# Fitting a helical minibinder to an LEA-2 protein

How does a small protein grip a surface where greasy side chains lie among polar groups? It must cover the nonpolar patches closely while leaving buried polar atoms with hydrogen-bond partners. That is the problem on this helical face of an LEA-2 subgroup domain-containing (late embryogenesis abundant) protein from a Chlorobiota bacterium. All structures and binding effects here are model predictions, and experiments might show something different.

Target sequence: MKEVQFRIGSVSGVSIGGVNVRGKSKVTDFSVSETIALANKVASKSLPLSITVNLEARNPNESVQGNGISMNGIATLRSMEWRLLIDGVPTISGIIQGPITLPAGGETVIIPITTEFNLFSVFEERGYAGMAKLAFALANPGSANVSVTVDAKPVIETFFGNMTYPDRITIIEKEFN

Starting binder: MSPEELIEEIMEELREYEKEFIEIAEELDKYMDEDYDFKDEEAKEEADAAFEELEKLFRKYDKKLTKLNKLIKELN

Predicted complex (target, then binder):
Amino acid sequence: MKEVQFRIGSVSGVSIGGVNVRGKSKVTDFSVSETIALANKVASKSLPLSITVNLEARNPNESVQGNGISMNGIATLRSMEWRLLIDGVPTISGIIQGPITLPAGGETVIIPITTEFNLFSVFEERGYAGMAKLAFALANPGSANVSVTVDAKPVIETFFGNMTYPDRITIIEKEFN
Amino acid sequence: MSPEELIEEIMEELREYEKEFIEIAEELDKYMDEDYDFKDEEAKEEADAAFEELEKLFRKYDKKLTKLNKLIKELN
């Protein structure tokens, strides 16, 4: 019985205070109307960063059938507690509620996590300029200077019963498990 | 006030805001094109000071922009 494998396939949907920042890297990249949407939030120190982390899961187990024996290789993600880390700093946690079917044979299943946290709550020590640089780095996938990871505790049901993970697993960009 | 007069007032306030925003944003952009980390404490202080000017702009227009945004939504 092989373990289910996880990775972060992509990060998308990055917005600040409700303004989509995909493709923005400079303050002058904001339109007047976008800055109107931000102004009240900046003044009140409530700057939510919204982000979608697209997890990918795959189940490498095979289904077996022959000689009157049938073993279903399907795995089911029943739940998964998760915590989002940006540059190694915990930001927010949650739980994915299943069931999510993970077909036998290694087909990739996309499990999006859409969440938000207040930049001032987590990264206040960086100042406004540092928080802006962080947001721009997150909005431009493949930036060398920001890391996104998820640590998680999945509950996987298989034909042979529950697969338990004794410790939290670290899910990183591009590399399964 | 007529709808036309209200719209023109909104547009004039937006033009003034835009002028001030662009001036500050161009200064801020000097620090956004640099490496992710600041090169030294002086650079960080300069960047934070420039961002403080942006915060002051937002406070100067805070209530007016909130009211204008609400009016724009109601007109649409």

The 76-residue binder meets the target with two helices and their connecting loop. Each mutant is made from, and compared with, the best design so far, called the reference. Substitutions are always in the binder.

## 1. What does Glu18Asp + Asp35Glu + Tyr36Ile + Phe38Val do?

The mutant ranks lower. The loop's aromatic rings give way to smaller side chains that only graze target Lys133, and Tyr36's hydrogen bonds to target Asp87 and Arg126 disappear. Glu35 loses contact and Asp18 hardly reaches target Val32, so several losses may contribute.

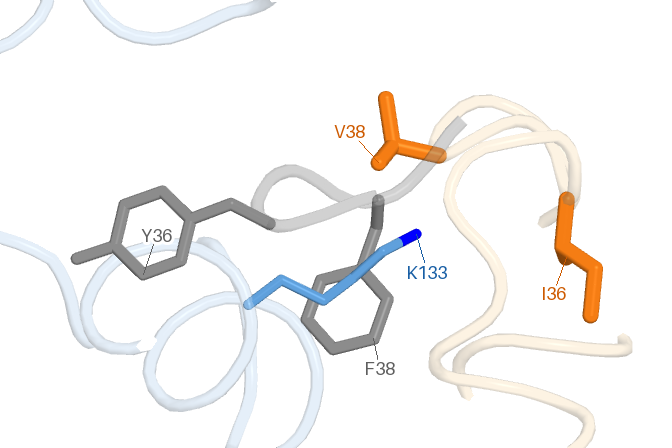
Tyr36Ile and Phe38Val near target Lys133, with the old binder laid onto the new pose (old side chains gray, new orange, target residues blue). Dashes in these pictures mark polar contacts in a single prediction; the description keeps to bonds found in a majority of the models.

## 2. How does Glu13Gln fare alone?

It is predicted to bind far better and becomes the reference. Neither side chain at this first-helix position steadily touches the target, so direct contact cannot explain the gain. Removing the charge accompanies a shifted pose, in which binder Phe21, Ile22 and Glu26 gain contact with target Ile36, Val32 and Thr28, respectively.

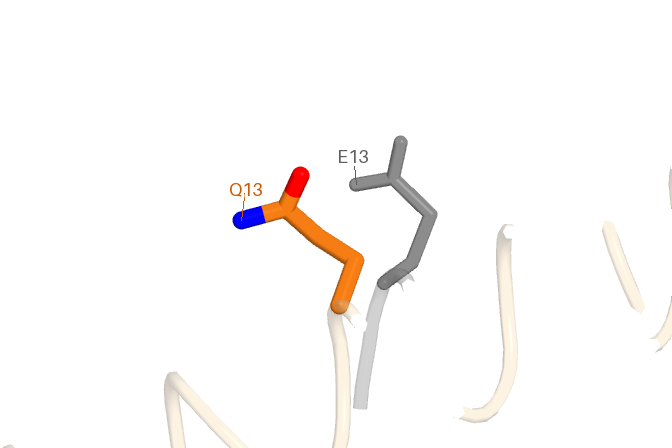
Glu13Gln, with the old binder laid onto the new pose and no target residue close enough to draw.

## 3. What follows from Leu28Phe + Asp29Ala + Phe58Met?

The modelled interaction gets much weaker, and no reliable pose emerges. Alanine cannot reproduce Asp29's side-chain hydrogen bonding at target Val27 and Thr28, while methionine replaces a ring spanning target Ile36 to Ala43. Either could matter, as could added bulk at binder position 28.

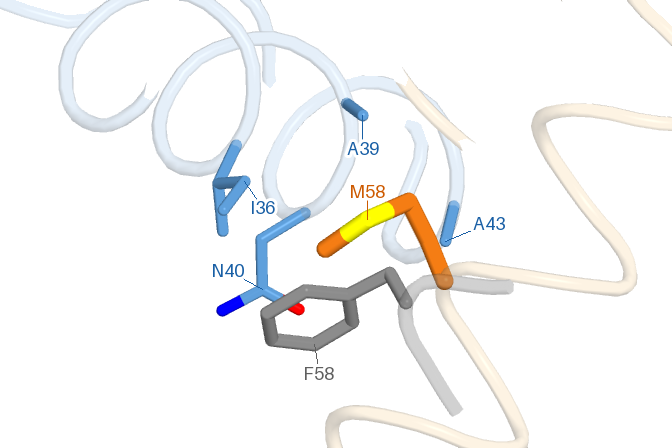
Phe58Met with target Ile36, Ala39, Asn40 and Ala43.

## 4. What about Ala25Lys + Tyr36Leu + Glu55Pro + Tyr61Phe?

This mutant ranks far lower, and its placement is uncertain. Lysine puts a long, charged chain where alanine meets target Val27, and proline may disrupt the second helix opposite target Ala43. Neither suspect is tested alone.

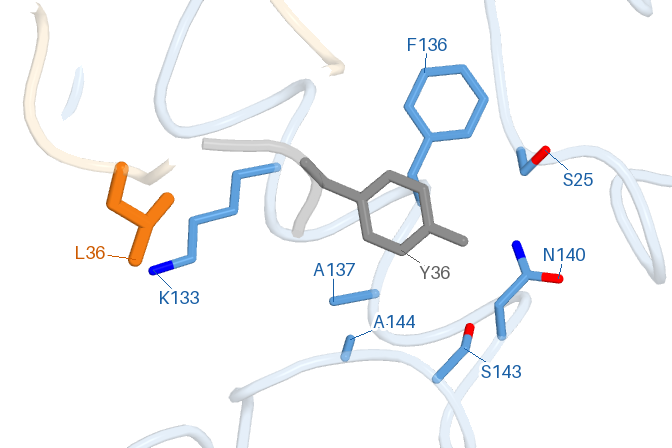
Tyr36Leu laid onto the earlier pose, near target Ser25, Lys133, Phe136 and Ala137.

## 5. How does Leu28Ile + Phe38Asp + Asp48Asn + Asp62Asn compare?

The modelled interaction gets stronger, and all four substitutions enter the reference. Asn48 keeps aspartate's hydrogen bonds to the backbone of target Tyr128 and Ala129 and adds packing against Gly127; a neutral amide may be easier to bury there. Ile28 still meets target Val27, while Asp38 and Asn62 make no lasting contact. The credit cannot be divided.

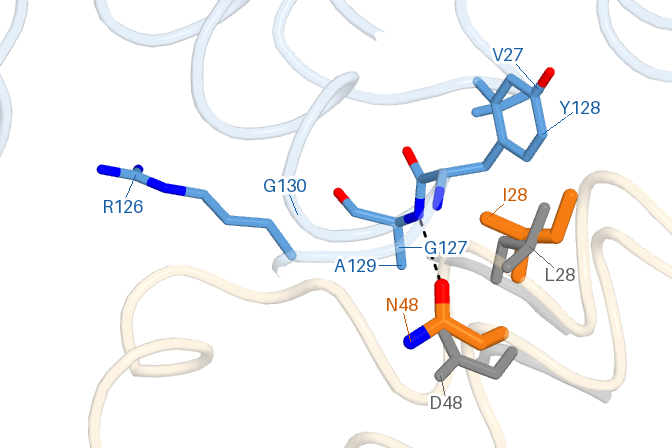
Asp48Asn and Leu28Ile with target Val27 and the stretch from Arg126 to Gly130.

## 6. Where does Glu18Asn + Leu54Thr + Phe58Tyr + Tyr61Met lead?

Predicted binding is much worse, with no trustworthy pose. All four original residues lie against the target helix running from Val32 to Ala43. Threonine, shorter and more polar than Leu54, plausibly covers target Leu38 and Ala39 poorly.

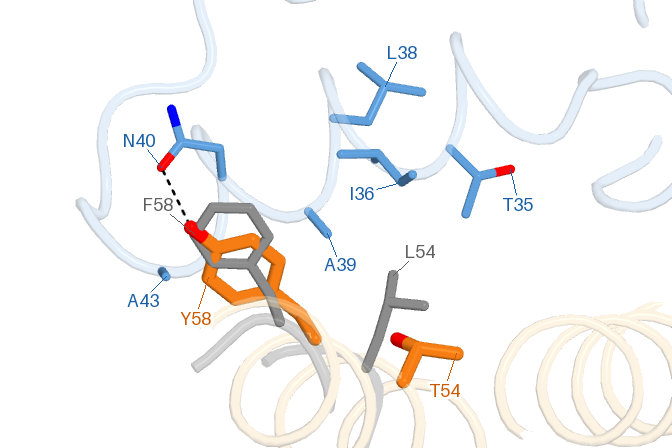
Phe58Tyr and Leu54Thr near target Thr35, Ile36, Leu38, Ala39, Asn40 and Ala43.

## 7. What happens with Ala25Gly + Asp29Asn + Asp33Asn?

The mutant ranks far lower and cannot be placed confidently. Glycine removes the methyl group touching target Val27 and Thr28 and may loosen the first helix. Asn29 lacks aspartate's charge and trades an acceptor for a donor, perhaps spoiling the hydrogen bonds there.

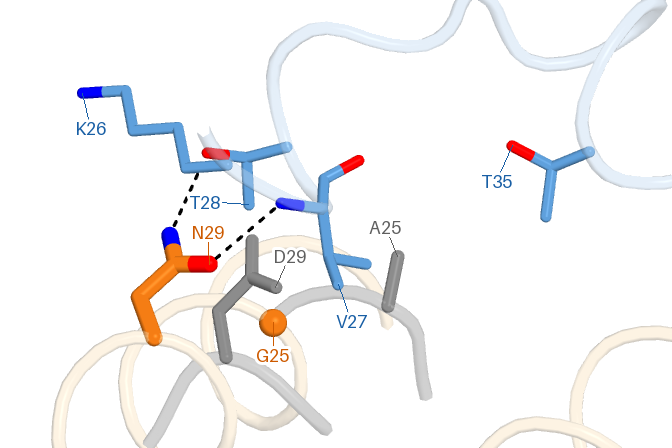
Asp29Asn and Ala25Gly with target Lys26, Val27, Thr28 and Thr35.

## 8. What is the effect of Glu18Asn + Ile22Met + Asp33Lys + Leu54Val?

The modelled interaction weakens sharply. Asn18 scarcely touches target Val32, Met22 leaves it for Thr28, and Val54 no longer covers target Leu38 and Ala39. Lys33 also loses the backbone hydrogen bond to target Lys133. Thinner nonpolar packing is a likely contributor.

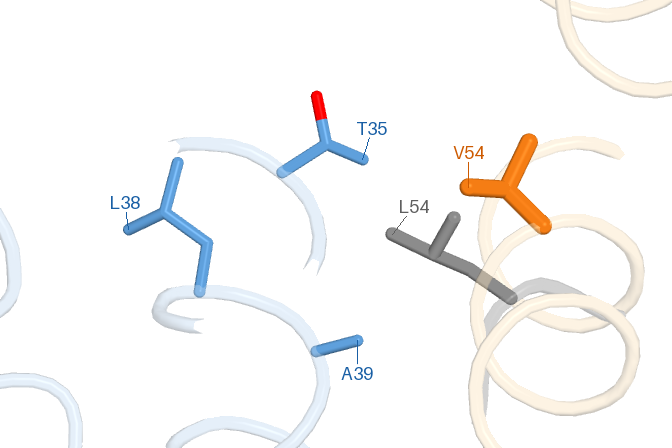
Leu54Val with target Thr35, Leu38 and Ala39.

## 9. How does Ala25Ser + Tyr36Ala + Phe58Tyr rank?

It ranks about level, so the reference stays. Ser25 keeps alanine's contacts, Tyr58 keeps phenylalanine's and adds a hydrogen bond to target Asn40, and Ala36 retains only a faint touch on target Lys133. Gains and losses may cancel.

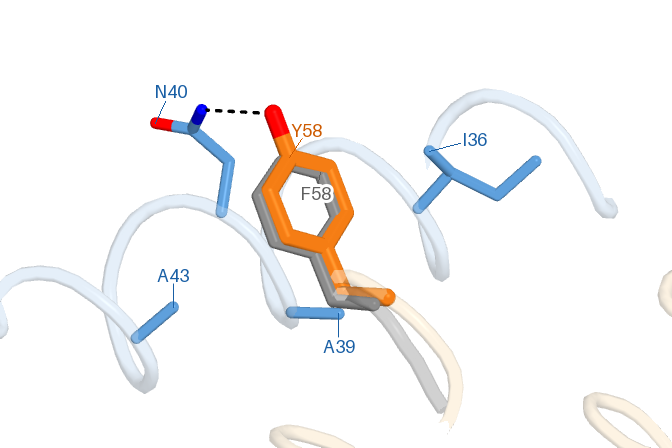
Phe58Tyr with target Ile36, Ala39, Asn40 and Ala43.

## 10. What does Glu34Ser + Tyr36Met + Glu55Lys bring?

It is predicted to bind far worse. Ser34 gains a backbone hydrogen bond to target Lys133, and Lys55 bonds to target Tyr128. However, Met36 loses contact, and binder Asp33 and Arg59 lose their hydrogen bonds. These exchanges do not clearly explain so large a drop.

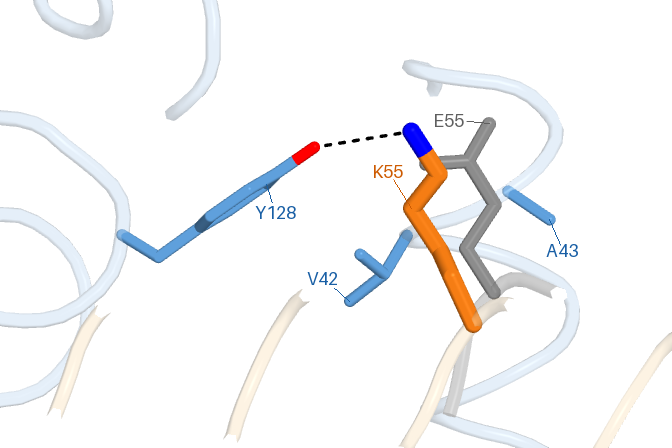
Glu55Lys with target Val42, Ala43 and Tyr128.

## 11. And Tyr36Ala + Lys44Glu + Arg59Phe?

Predicted binding is essentially unchanged, and the reference is kept. Ala36 leaves the interface, Glu44 brushes target Arg126, and Phe59 replaces a hydrogen bond to target Ala43 with packing. Alanine is again tolerated at position 36, suggesting that this ring is dispensable here.

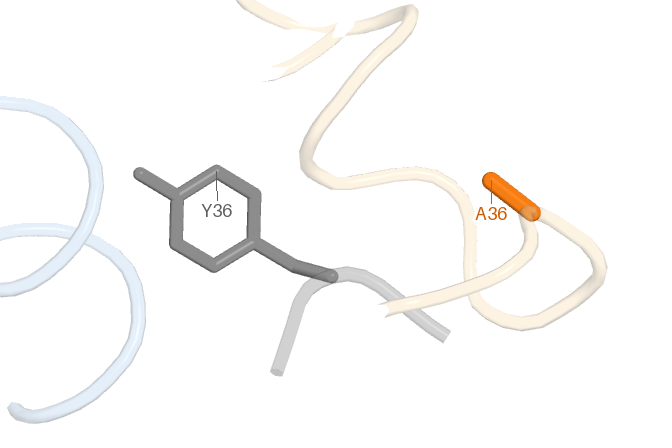
Tyr36Ala, with the old binder laid onto the new pose and no target residue near enough to show.

## 12. What comes of Glu18Gln + Phe21Tyr + Glu34Pro + Phe51Tyr?

The mutant ranks much lower, without a dependable pose. Phe21 normally rests on target Thr35, Ile36 and Ala39, and Phe51 on target Tyr128 and Ala129. Added hydroxyls might be buried without partners, though proline could also distort the loop.

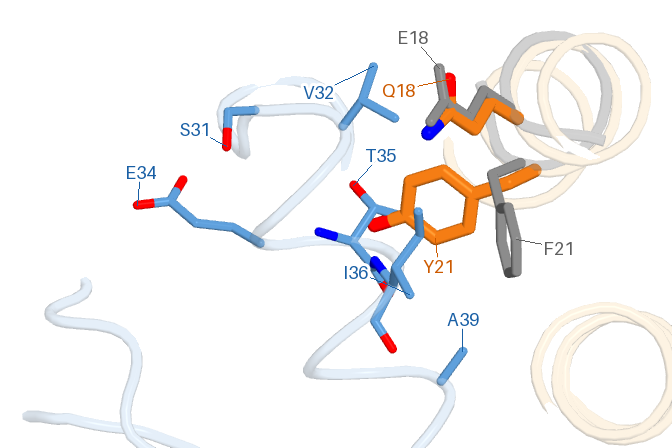
Phe21Tyr and Glu18Gln laid onto the earlier pose, near target Val32, Thr35, Ile36 and Ala39.

## 13. How does Glu26Ser + Glu55Tyr + Phe58Val perform?

The modelled interaction becomes far weaker. Val58 still touches target Ile36 and Ala39 but misses Asn40 and Ala43, and Ser26 only skims target Thr28. Tyr55 extends its packing to target Val42, apparently without compensating.

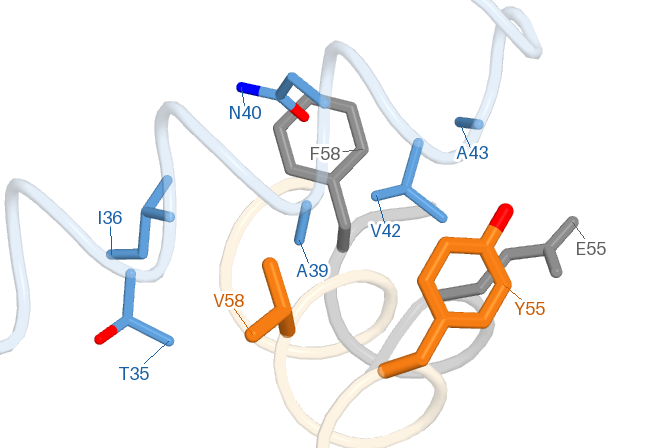
Phe58Val and Glu55Tyr near target Ile36, Ala39, Asn40, Val42 and Ala43.

## 14. What does Ala25Ser do by itself?

It is predicted to bind worse. Serine still packs against target Val27 and Thr28 but gains no hydrogen bond to them, so its hydroxyl may be costly to bury. Elsewhere, binder Asn48 loses its bond to target Ala129. The companion substitutions in mutant 9 may have offset this cost.

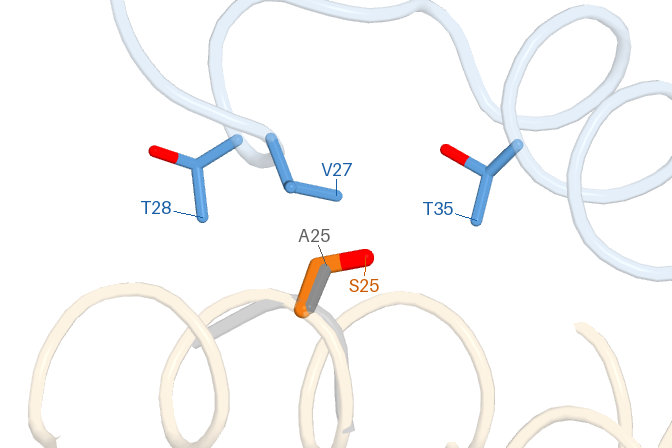
Ala25Ser with target Val27, Thr28 and Thr35.

## 15. What results from Met32Asn + Phe51Tyr + Phe58Tyr?

The ranking falls steeply. Asn32 gives up methionine's packing on target Ala129, Ala132, Lys133 and Phe136, and the pose shifts, taking Tyr58 to target Ile16 and Gly17. Since Tyr58 stays in place in mutant 9, the other substitutions are likelier causes.

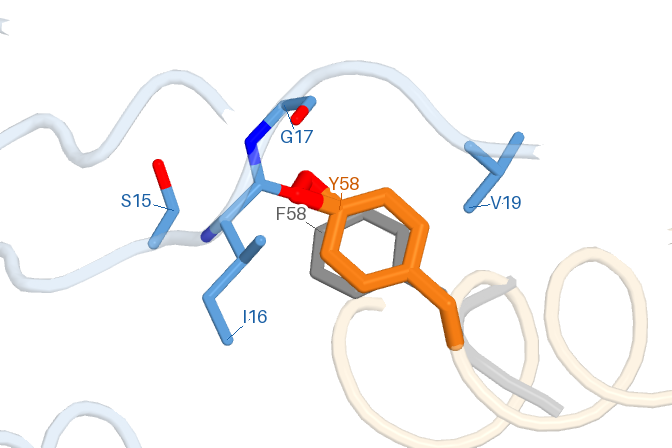
Phe58Tyr near target Ser15, Ile16, Gly17 and Val19, with the old binder laid onto the new pose.

## 16. How does Ala25Met + Glu34Ser + Leu54Tyr turn out?

It is predicted to bind much worse. Met25 reaches target Thr35, Tyr54 bonds to the backbone of target Thr35 and Ala39, and Ser34 changes little. Yet binder Phe21, Met32 and Asp33 each lose contacts, suggesting that the larger side chains disturb the fit.

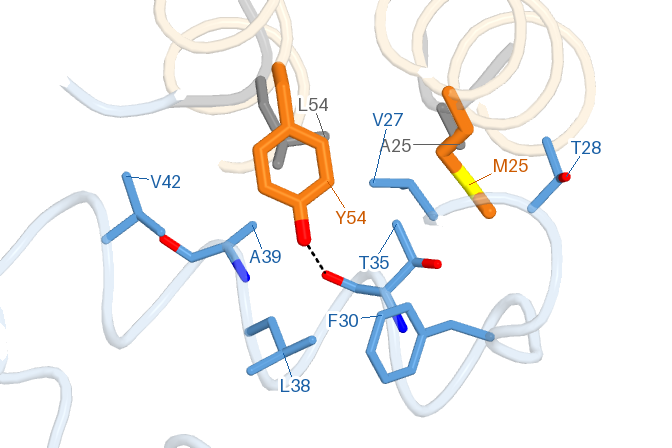
Leu54Tyr and Ala25Met near target Val27, Thr28, Thr35, Leu38 and Ala39.

## 17. What happens with Ala50Gly + Glu55Gly + Phe58Tyr?

The mutant ranks higher and becomes the reference. Tyr58 preserves the ring's packing on target Ile36, Ala39, Asn40 and Ala43, Gly55 just grazes that helix, and position 50 remains out of contact. Binder Phe51 now reaches target Val27. Removing glutamate may ease the approach to a nonpolar patch, but no substitution is isolated.

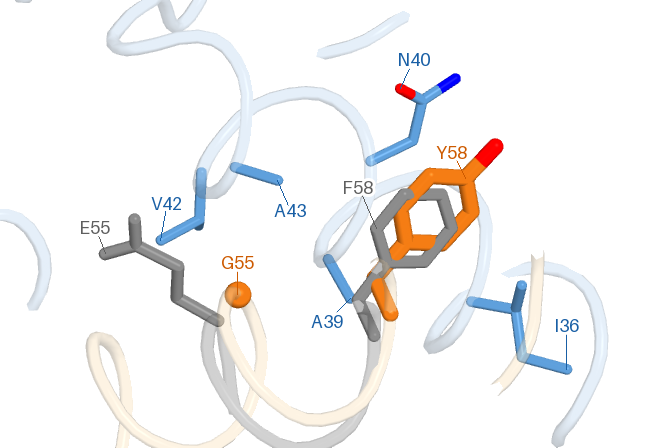
Phe58Tyr and Glu55Gly with target Ile36, Ala39, Asn40, Val42 and Ala43.

## 18. What does Glu18Tyr + Asp29Glu + Glu52Arg + Tyr61Gln change?

The modelled interaction gets far weaker, leaving the pose uncertain. Glu29 keeps the charge but may be too long to bond with target Val27 and Thr28. Lost ring packing on target Ile36, bulk beside Val32 or arginine near Lys45 could also contribute.

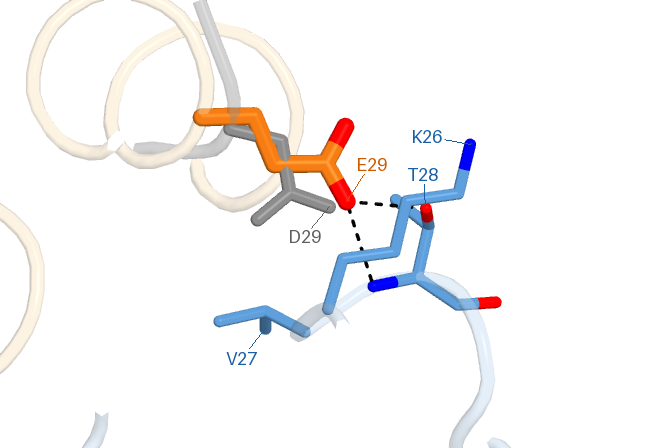
Asp29Glu with target Lys26, Val27 and Thr28.

## What the target wants from a binder

The best design is mutant 17, which ranks far above the start and has a confidently predicted interface. It carries Glu13Gln + Leu28Ile + Phe38Asp + Asp48Asn + Ala50Gly + Glu55Gly + Phe58Tyr + Asp62Asn.

Final binder: MSPEELIEEIMEQLREYEKEFIEIAEEIDKYMDEDYDDKDEEAKEEANAGFEELGKLYRKYNKKLTKLNKLIKELN

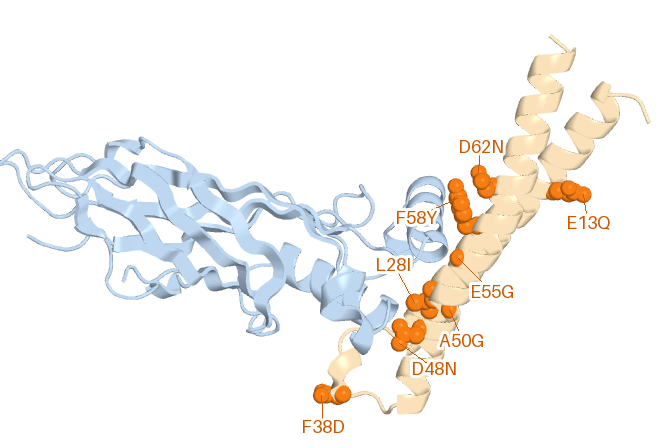
The final complex, with the target pale blue, the binder pale orange and side chains that differ from the start as orange spheres.

The predictions favor nonpolar cover of the target helix from Val32 to Ala43, supplied by binder Phe21, Ile22, Leu54, Tyr61 and an aromatic ring at 58. Binder Met32 and Phe51 cover the patch around target Ala129, and small Ala25 fits against target Val27. Short polar side chains meet the target backbone: Asp29 at Val27 and Thr28, and Asn48 at Tyr128 and Ala129. Glutamine is preferred to glutamate at binder position 13, despite making no steady contact.

The predictions disfavor serine at binder position 25. Every mutant that replaces Asp29 or Leu54, enlarges Ala25 beyond serine, puts tyrosine at 51 or removes the ring at 58 also ranks far lower, though always with other substitutions present. Extra hydrogen bonds alone are no guarantee of better predicted binding, so the existing fit is worth protecting first.